Scientist: The target is CorC, a magnesium and cobalt efflux protein from Duncaniella: MIRAAYFVPQTKRIDDLLEEFRTQKIHMAIVVDEYGGTSGLVTMEDILEEIVGDISDEYDDELPFYTVESDGSYIFEGKTQLEDFIKITQLPAKDFEKMSEEVDTLAGLLLELKGDFPKRKESFIYKKHTFQAEDLSKKRITKVRYIPPKVKSEE

The starting design is a 77-residue minibinder: SARRRLRRALRDFMAVLARFAGRSVNVNDPREVLDFNLRGFDYNNPEFRRQFFDAWDELLDAYIEFREDKERRRRQQ

Predicted starting complex, target first:
């Protein structure tokens, strides 16, 4: 569903635009120049630049670290809590109910599935979910890859 | 916290961009969001539109809350 467009002149200050987003509950503005041209996505880019600047001023380690790969795979640290993994990936929590009683982390999940230390890049399937021991140190699984099913929602 | 909500919202937004752009992103480096060309996405793809604007809406809400919290703390100093 397309939300209502909000038009602003290109000279509008970003602070004023943010206040209008707050008071009008809008999330997109179309910037018009003196000739009627549009560049609404330029406004989003200005907001993103402000957000990046403000976040970079302070560091916060409390959130789980992960990366998203070009093929849609996730790479998590092995110590990532299973509960956080489920929230981040939006997977059905019921799929992990029993496993959650046995393990706390993604590394623990792989150890439980294999019963031994895995080989680097070894793959595991649990209830149609594919995991991989992405990186290892001497005695720890340091990174776990989650490979979502390809773009077939029915399988 | 407002900062935690903002960081999570940005990471979720970056994940949507990476998925539909077919490229990797380090979600712990916020500057990487600026490497995406927002004009290069297919806004006629309904799955993209839904995920993009859902993530954008939350990012905006989180940022507005963050700015309010930051201003409140600045005035207390």
């Amino acid at each position: 569903m397309i939300r209502a467009a909000y038009f602003v002149p290109q000279t509008k200050r970003i602070d004023d635009l943010l206040e209008e987003f707050r008071t009008q509950k809008i999330h997109m503005a179309i910037v018009v120049d003196e000739y009627g041209g549009t560049s609404g996505l330029v406004t989003m880019e200005d907001i993103l630049e402000e957000i990046v600047g403000d976040i970079s001023d302070e560091y916060d380690d409390e959130l789980p670290f992960y990366t998203v790969e070009s093929d849609g795979s996730y790479i998590f640290e092995g110590k990532t809590q299973l509960e956080d993994f489920i929230k981040i990936t939006q997977l059905p929590a019921k799929d992990f109910e029993k496993m959650s009683e046995e393990v706390d982390t993604l590394a623990g999940l792989l150890l439980e599935l294999k019963g031994d230390f895995p080989k680097r890049k070894e793959s595991f399937i649990y209830k149609k979910h594919t995991f991989q021991a992405e990186d290892l140190s001497k005695k720890r699984i340091t990174k776990v890859r989650y490979i979502p099913p390809k773009v077939k929602s029915e399988e | 916290s407002a900062r935690r909500r903002l960081r999570r919202a940005l990471r979720d937004f970056m994940a949507v961009l990476a998925r539909f752009a077919g490229r990797s992103v380090n979600v712990n480096d916020p500057r990487e969001v600026l490497d995406f060309n927002l004009r290069g996405f297919d806004y006629n793809n309904p799955e993209f539109r839904r995920q993009f604007f859902d993530a954008w809406d939350e990012l905006l809400d989180a940022y507005i809350e963050f700015r309010e919290d930051k201003e409140r703390r600045r005035r207390q100093q």

How does it sit?

Colleague: The binder's third helix lays Trp56, Leu59, Leu60 and Tyr63 across a hydrophobic patch that includes target Leu18, Phe21, Met44, Ile47, Leu48 and Ile51. Its first two helices extend the coverage to target Val52 and Ile55, and the loop between them meets the target strand around Val68. Salt bridges line the edges. All structures and binding changes here are computed, not measured in a lab.

Scientist: What does Asp57→Ser do in the binder's third helix?

Colleague: Asp57 forms a salt bridge with target Arg3 and a hydrogen bond to target His27. The edit is predicted to be harmless, though no improvement, so it is not kept. Serine makes no lasting contact, which suggests those polar links are dispensable.

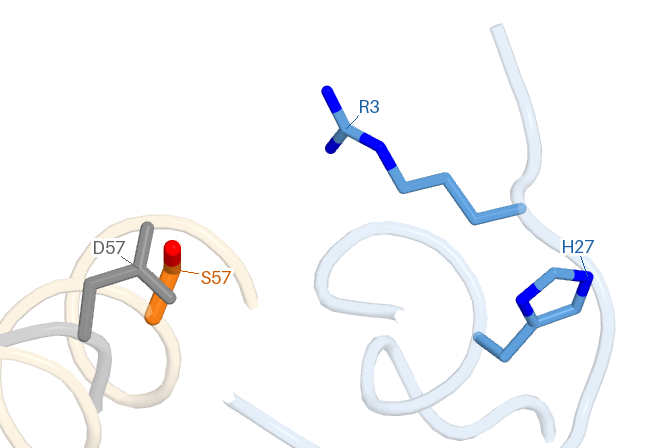
Asp57→Ser, with the old side chain gray, the new one orange, and target Arg3 and His27 blue. Dashes in these pictures mark polar contacts in a single prediction; the discussion ignores those that don't recur across predictions.

Scientist: And Leu60→Gln, a turn further along?

Colleague: Leu60 rests against target Phe21, His27 and Ile47. This mutant is expected to be a weaker binder, and it has no reliable placement on the target. A polar amide probably suits that largely greasy site poorly.

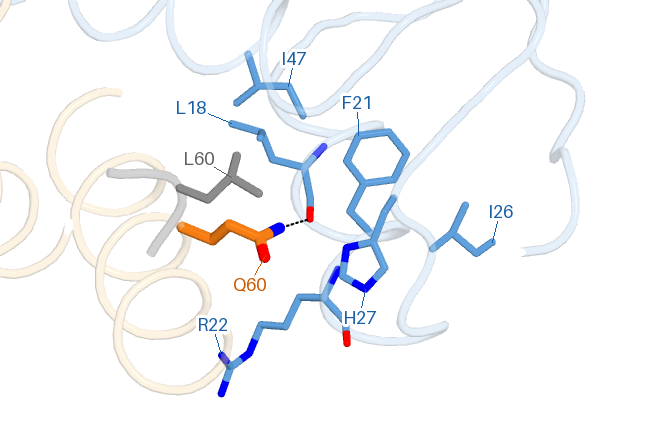
Leu60→Gln, with target residues including Phe21, His27 and Ile47.

Scientist: What about Arg3→Glu + Leu6→Met in the first helix?

Colleague: Binder Arg3 pairs with target Glu58, while Leu6 touches target Ile51 and Ile55. The modelled interface is about as good as before, so the starting design stays. Methionine keeps leucine's partners, and glutamate faces a like charge. New salt bridges elsewhere, to target Lys25 and Arg22, may offset the repulsion.

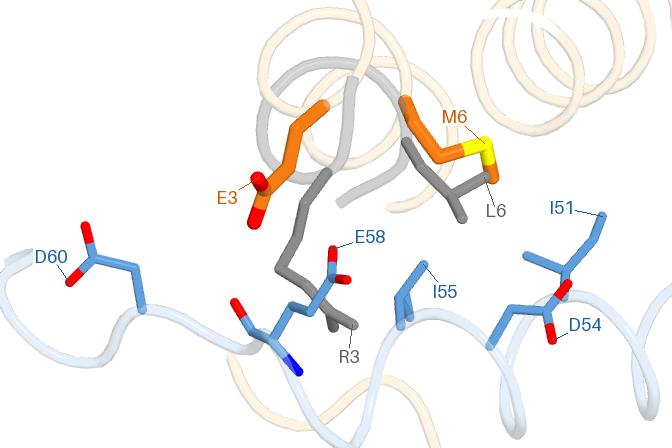
Arg3→Glu + Leu6→Met, with target residues including Ile51, Ile55 and Glu58.

Scientist: How does Ile64→Glu fare?

Colleague: Ile64, in the third helix, only grazes target Leu18 and Arg22. The edit is computed to be unfavorable, leaving no trustworthy pose. Although glutamate could in principle pair with the arginine, placing a charge beside the leucine may cost more.

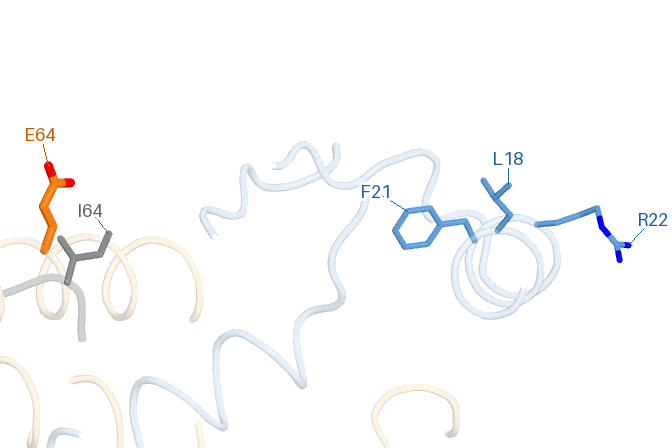
Ile64→Glu, with target Leu18, Phe21 and Arg22.

Scientist: What happens with Leu60→His?

Colleague: This again replaces the leucine lying against target Phe21, His27 and Ile47. The modelled interaction gets weaker, and the binder's position becomes uncertain. Taken with glutamine, histidine suggests that this site prefers a nonpolar side chain.

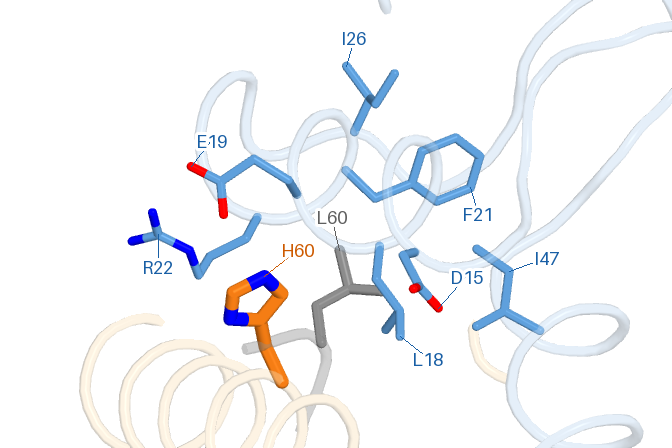
Leu60→His, with target residues including Leu18, Phe21 and Ile47.

Scientist: And Asp57→Leu?

Colleague: That removes the aspartate's links to target Arg3 and His27. It is computed to be neutral and is not carried forward. Leucine just brushes target Ile26. With both serine and leucine tolerated, the charge here seems unnecessary.

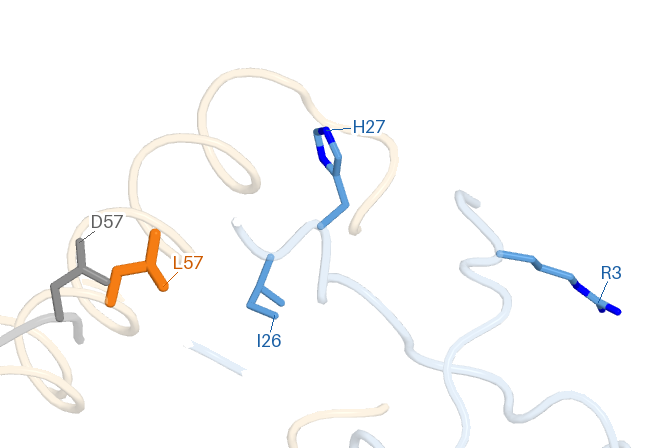
Asp57→Leu, with target Arg3, Ile26 and His27.

Scientist: What comes of Ser24→Thr + Arg49→Leu?

Colleague: Ser24, in the loop after the first helix, touches target Glu69, while Arg49 in the third helix has no regular partner. The pair is predicted to be harmless but brings no gain, so the starting design remains the current lead. Neither new residue holds a contact, and the serine's probably contributes little.

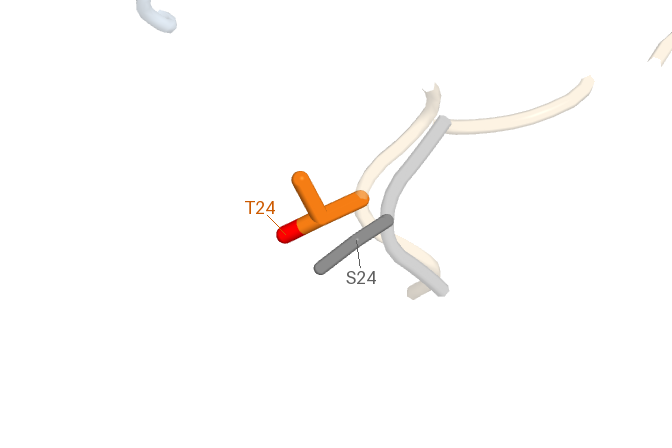
Ser24→Thr, with the old binder overlaid on the new pose and no target residue near enough to draw.

Scientist: How about Ser24→Pro?

Colleague: The same serine beside target Glu69 is replaced. The modelled interface improves, and this mutant becomes the current lead. Proline has no steady contact, but the pose shifts: binder Asp57 pairs with target Lys25, Leu60 and Asp61 meet target Arg22, and the loop loses a backbone hydrogen bond to target Val68. Proline restricts the backbone far more than threonine does, so it may act through loop shape.

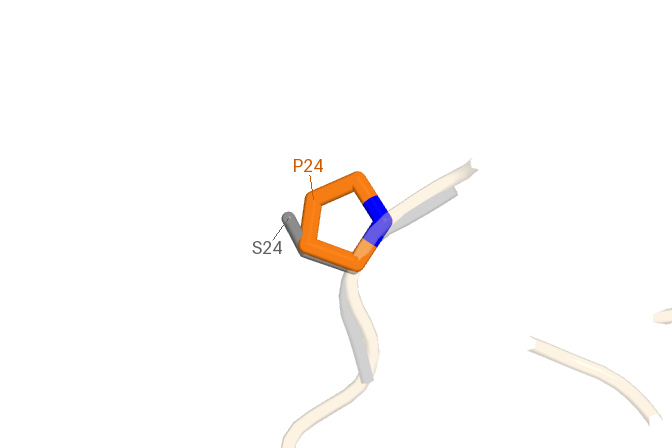
Ser24→Pro, with the old binder overlaid on the new pose and no target residue within drawing range.

Scientist: From that lead, what does Phe66→Asn do?

Colleague: Phe66, late in the third helix, leans on target Asp54 and Glu58. The edit is predicted to be harmful. Asparagine hydrogen-bonds to target Glu58, but the binder moves, losing its salt bridge to target Lys25 and some packing at target Ile51 and His27. The contacts it gains apparently fail to compensate.

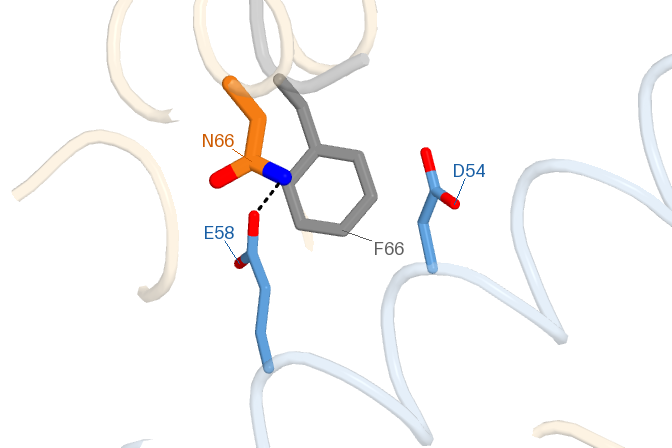
Phe66→Asn, with target Asp54 and Glu58.

Scientist: And Val27→Thr in the loop?

Colleague: Val27 has no persistent target contact in the current lead. The modelled interaction is essentially unchanged, and valine stays. Threonine, similar in shape, only skims target Tyr66 and Val68, so there is probably little to gain or lose.

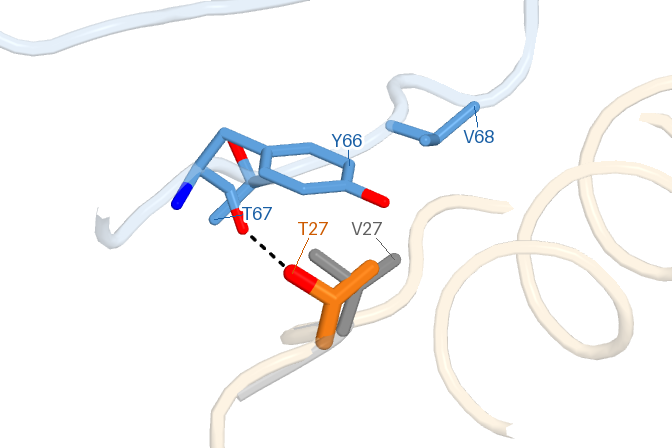
Val27→Thr in overlay, with target Tyr66, Thr67 and Val68.

Scientist: What about Asp61→Phe + Phe66→Ala?

Colleague: Asp61 lies against target Arg22, and Phe66 against target Asp54 and Glu58. This mutant is expected to be a stronger binder and becomes the current lead. Phe61 keeps the arginine contact, while Ala66 has no steady partner. The pose shifts, bringing binder Tyr43 to target His27 and binder Phe53 from that histidine to target Lys25. An aromatic face can suit arginine, but neither edit appears alone, so the credit cannot be assigned.

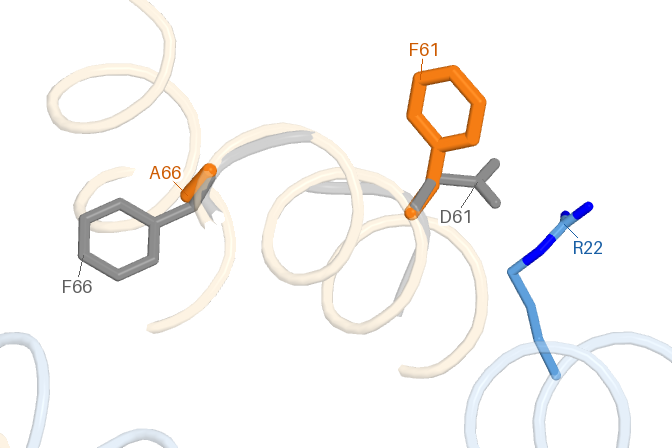
Asp61→Phe + Phe66→Ala in overlay, with target Arg22.

Scientist: How does Leu10→Met + Val27→Asn compare with that?

Colleague: Leu10 in the first helix now touches target Ile55, and Val27 touches target Tyr66. The modelled interface deteriorates. Methionine reaches both target Ile51 and Ile55, whereas asparagine loses the tyrosine. Lost loop packing or methionine's flexibility could be responsible; the two cannot be separated.

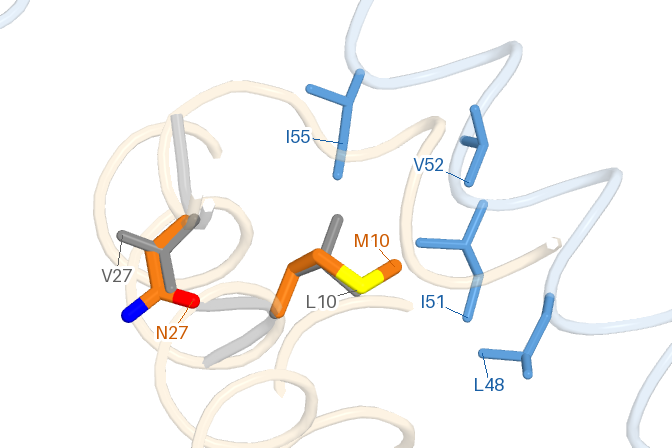
Leu10→Met + Val27→Asn in overlay, with target Leu48, Ile51, Val52 and Ile55.

Scientist: What does Ile64→Trp give?

Colleague: In the current lead, Ile64 nestles against target Leu18 and Glu19. The edit is computed to be strongly unfavorable, and no dependable pose emerges. Tryptophan may simply be too bulky. Together with the glutamate result, this points to a modest, nonpolar side chain.

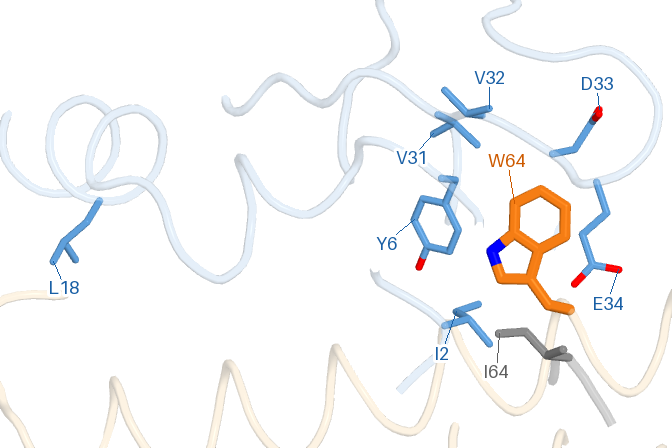
Ile64→Trp, with target residues including Tyr6, Leu18 and Val31.

Scientist: And Pro30→Ile?

Colleague: Pro30 sits early in the second helix, against target Ile55. The modelled interaction gets much weaker. Isoleucine meets target Leu48 instead, and in the shifted pose binder Arg31 and Leu34 both leave target Val52, with Leu34 also losing target Glu49. Proline probably shapes the start of this helix so that its neighbours line up.

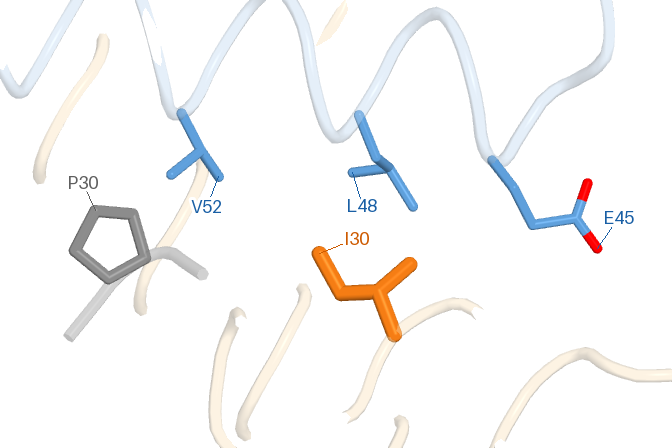
Pro30→Ile in overlay, with target Glu45, Leu48 and Val52.

Scientist: What about Arg39→Gln?

Colleague: Arg39, in the loop after the second helix, makes only glancing contact with target Glu45. The edit is predicted to be very harmful, with no convincing placement of the binder. So faint a contact does not explain this, though longer-range attraction to the acidic surface might matter.

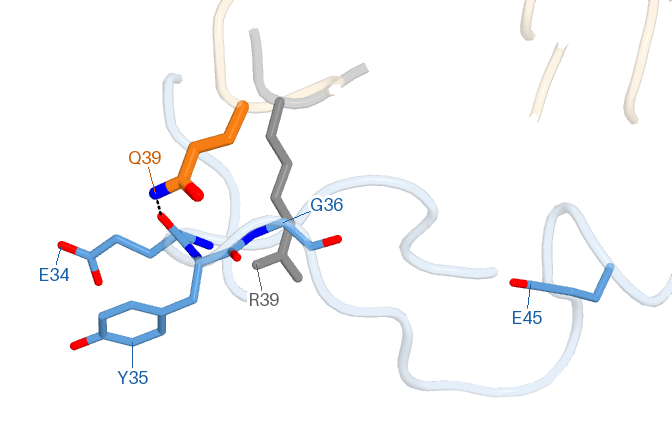
Arg39→Gln, with target Glu34, Tyr35, Gly36 and Glu45.

Scientist: How does Phe53→Trp fare?

Colleague: Phe53, in the third helix, rests on target Lys25. The edit is predicted to be helpful and is kept. Tryptophan retains the lysine and also reaches target His27 and Met44, so its larger ring probably bridges the target's loop and the neighbouring helix.

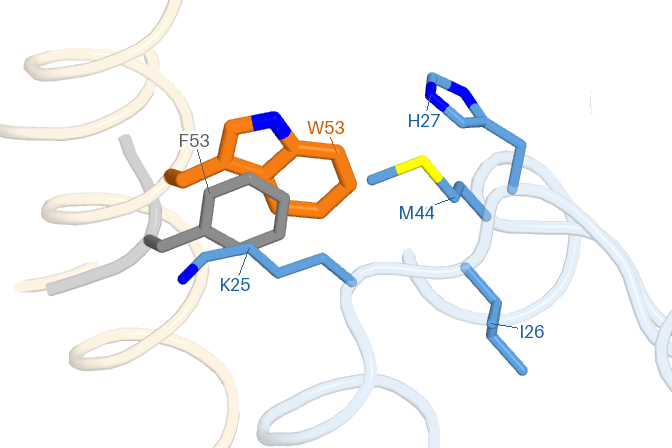
Phe53→Trp, with target Lys25, Ile26, His27 and Met44.

Scientist: Which design is best overall?

Colleague: The one carrying Ser24→Pro + Phe53→Trp + Asp61→Phe + Phe66→Ala. It is expected to be a much stronger binder than the start, and its interface is confidently predicted. Its sequence is: SARRRLRRALRDFMAVLARFAGRPVNVNDPREVLDFNLRGFDYNNPEFRRQFWDAWDELLFAYIEAREDKERRRRQQ

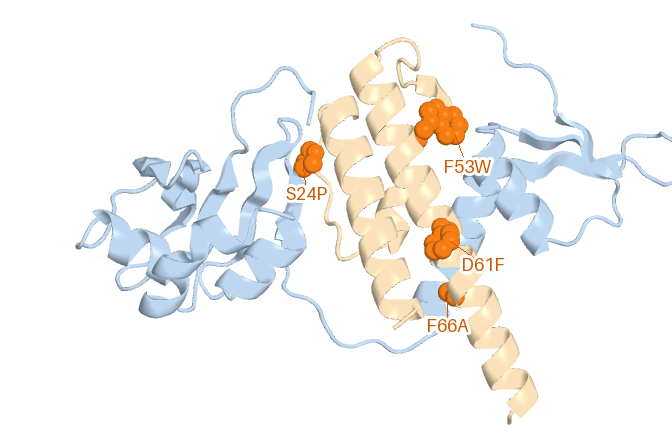
The final complex, with the target pale blue, the binder pale orange, and side chains that differ from the start as orange spheres.

Scientist: So what does this target want from a binder?

Colleague: The predictions favor a hydrophobic face on the binder's third helix. Large aromatics, Trp53 and Trp56, cover the area around target Met44, and Tyr63 lies on target Leu18 and Ile51 while hydrogen-bonding to target Asp54, although positions 56 and 63 are never varied. Medium aliphatic side chains suit binder positions 60 and 64, and Phe61 against target Arg22 is favored in combination with Ala66.

Elsewhere on the binder, they favor prolines at 24 and 30, probably for backbone shape, and arginine at 39. Position 57 is tolerant, at least in the starting design. They argue against polar residues at 60, negative charge or great bulk at 64, asparagine at 66, and assuming that a lightly contacting residue is free to change.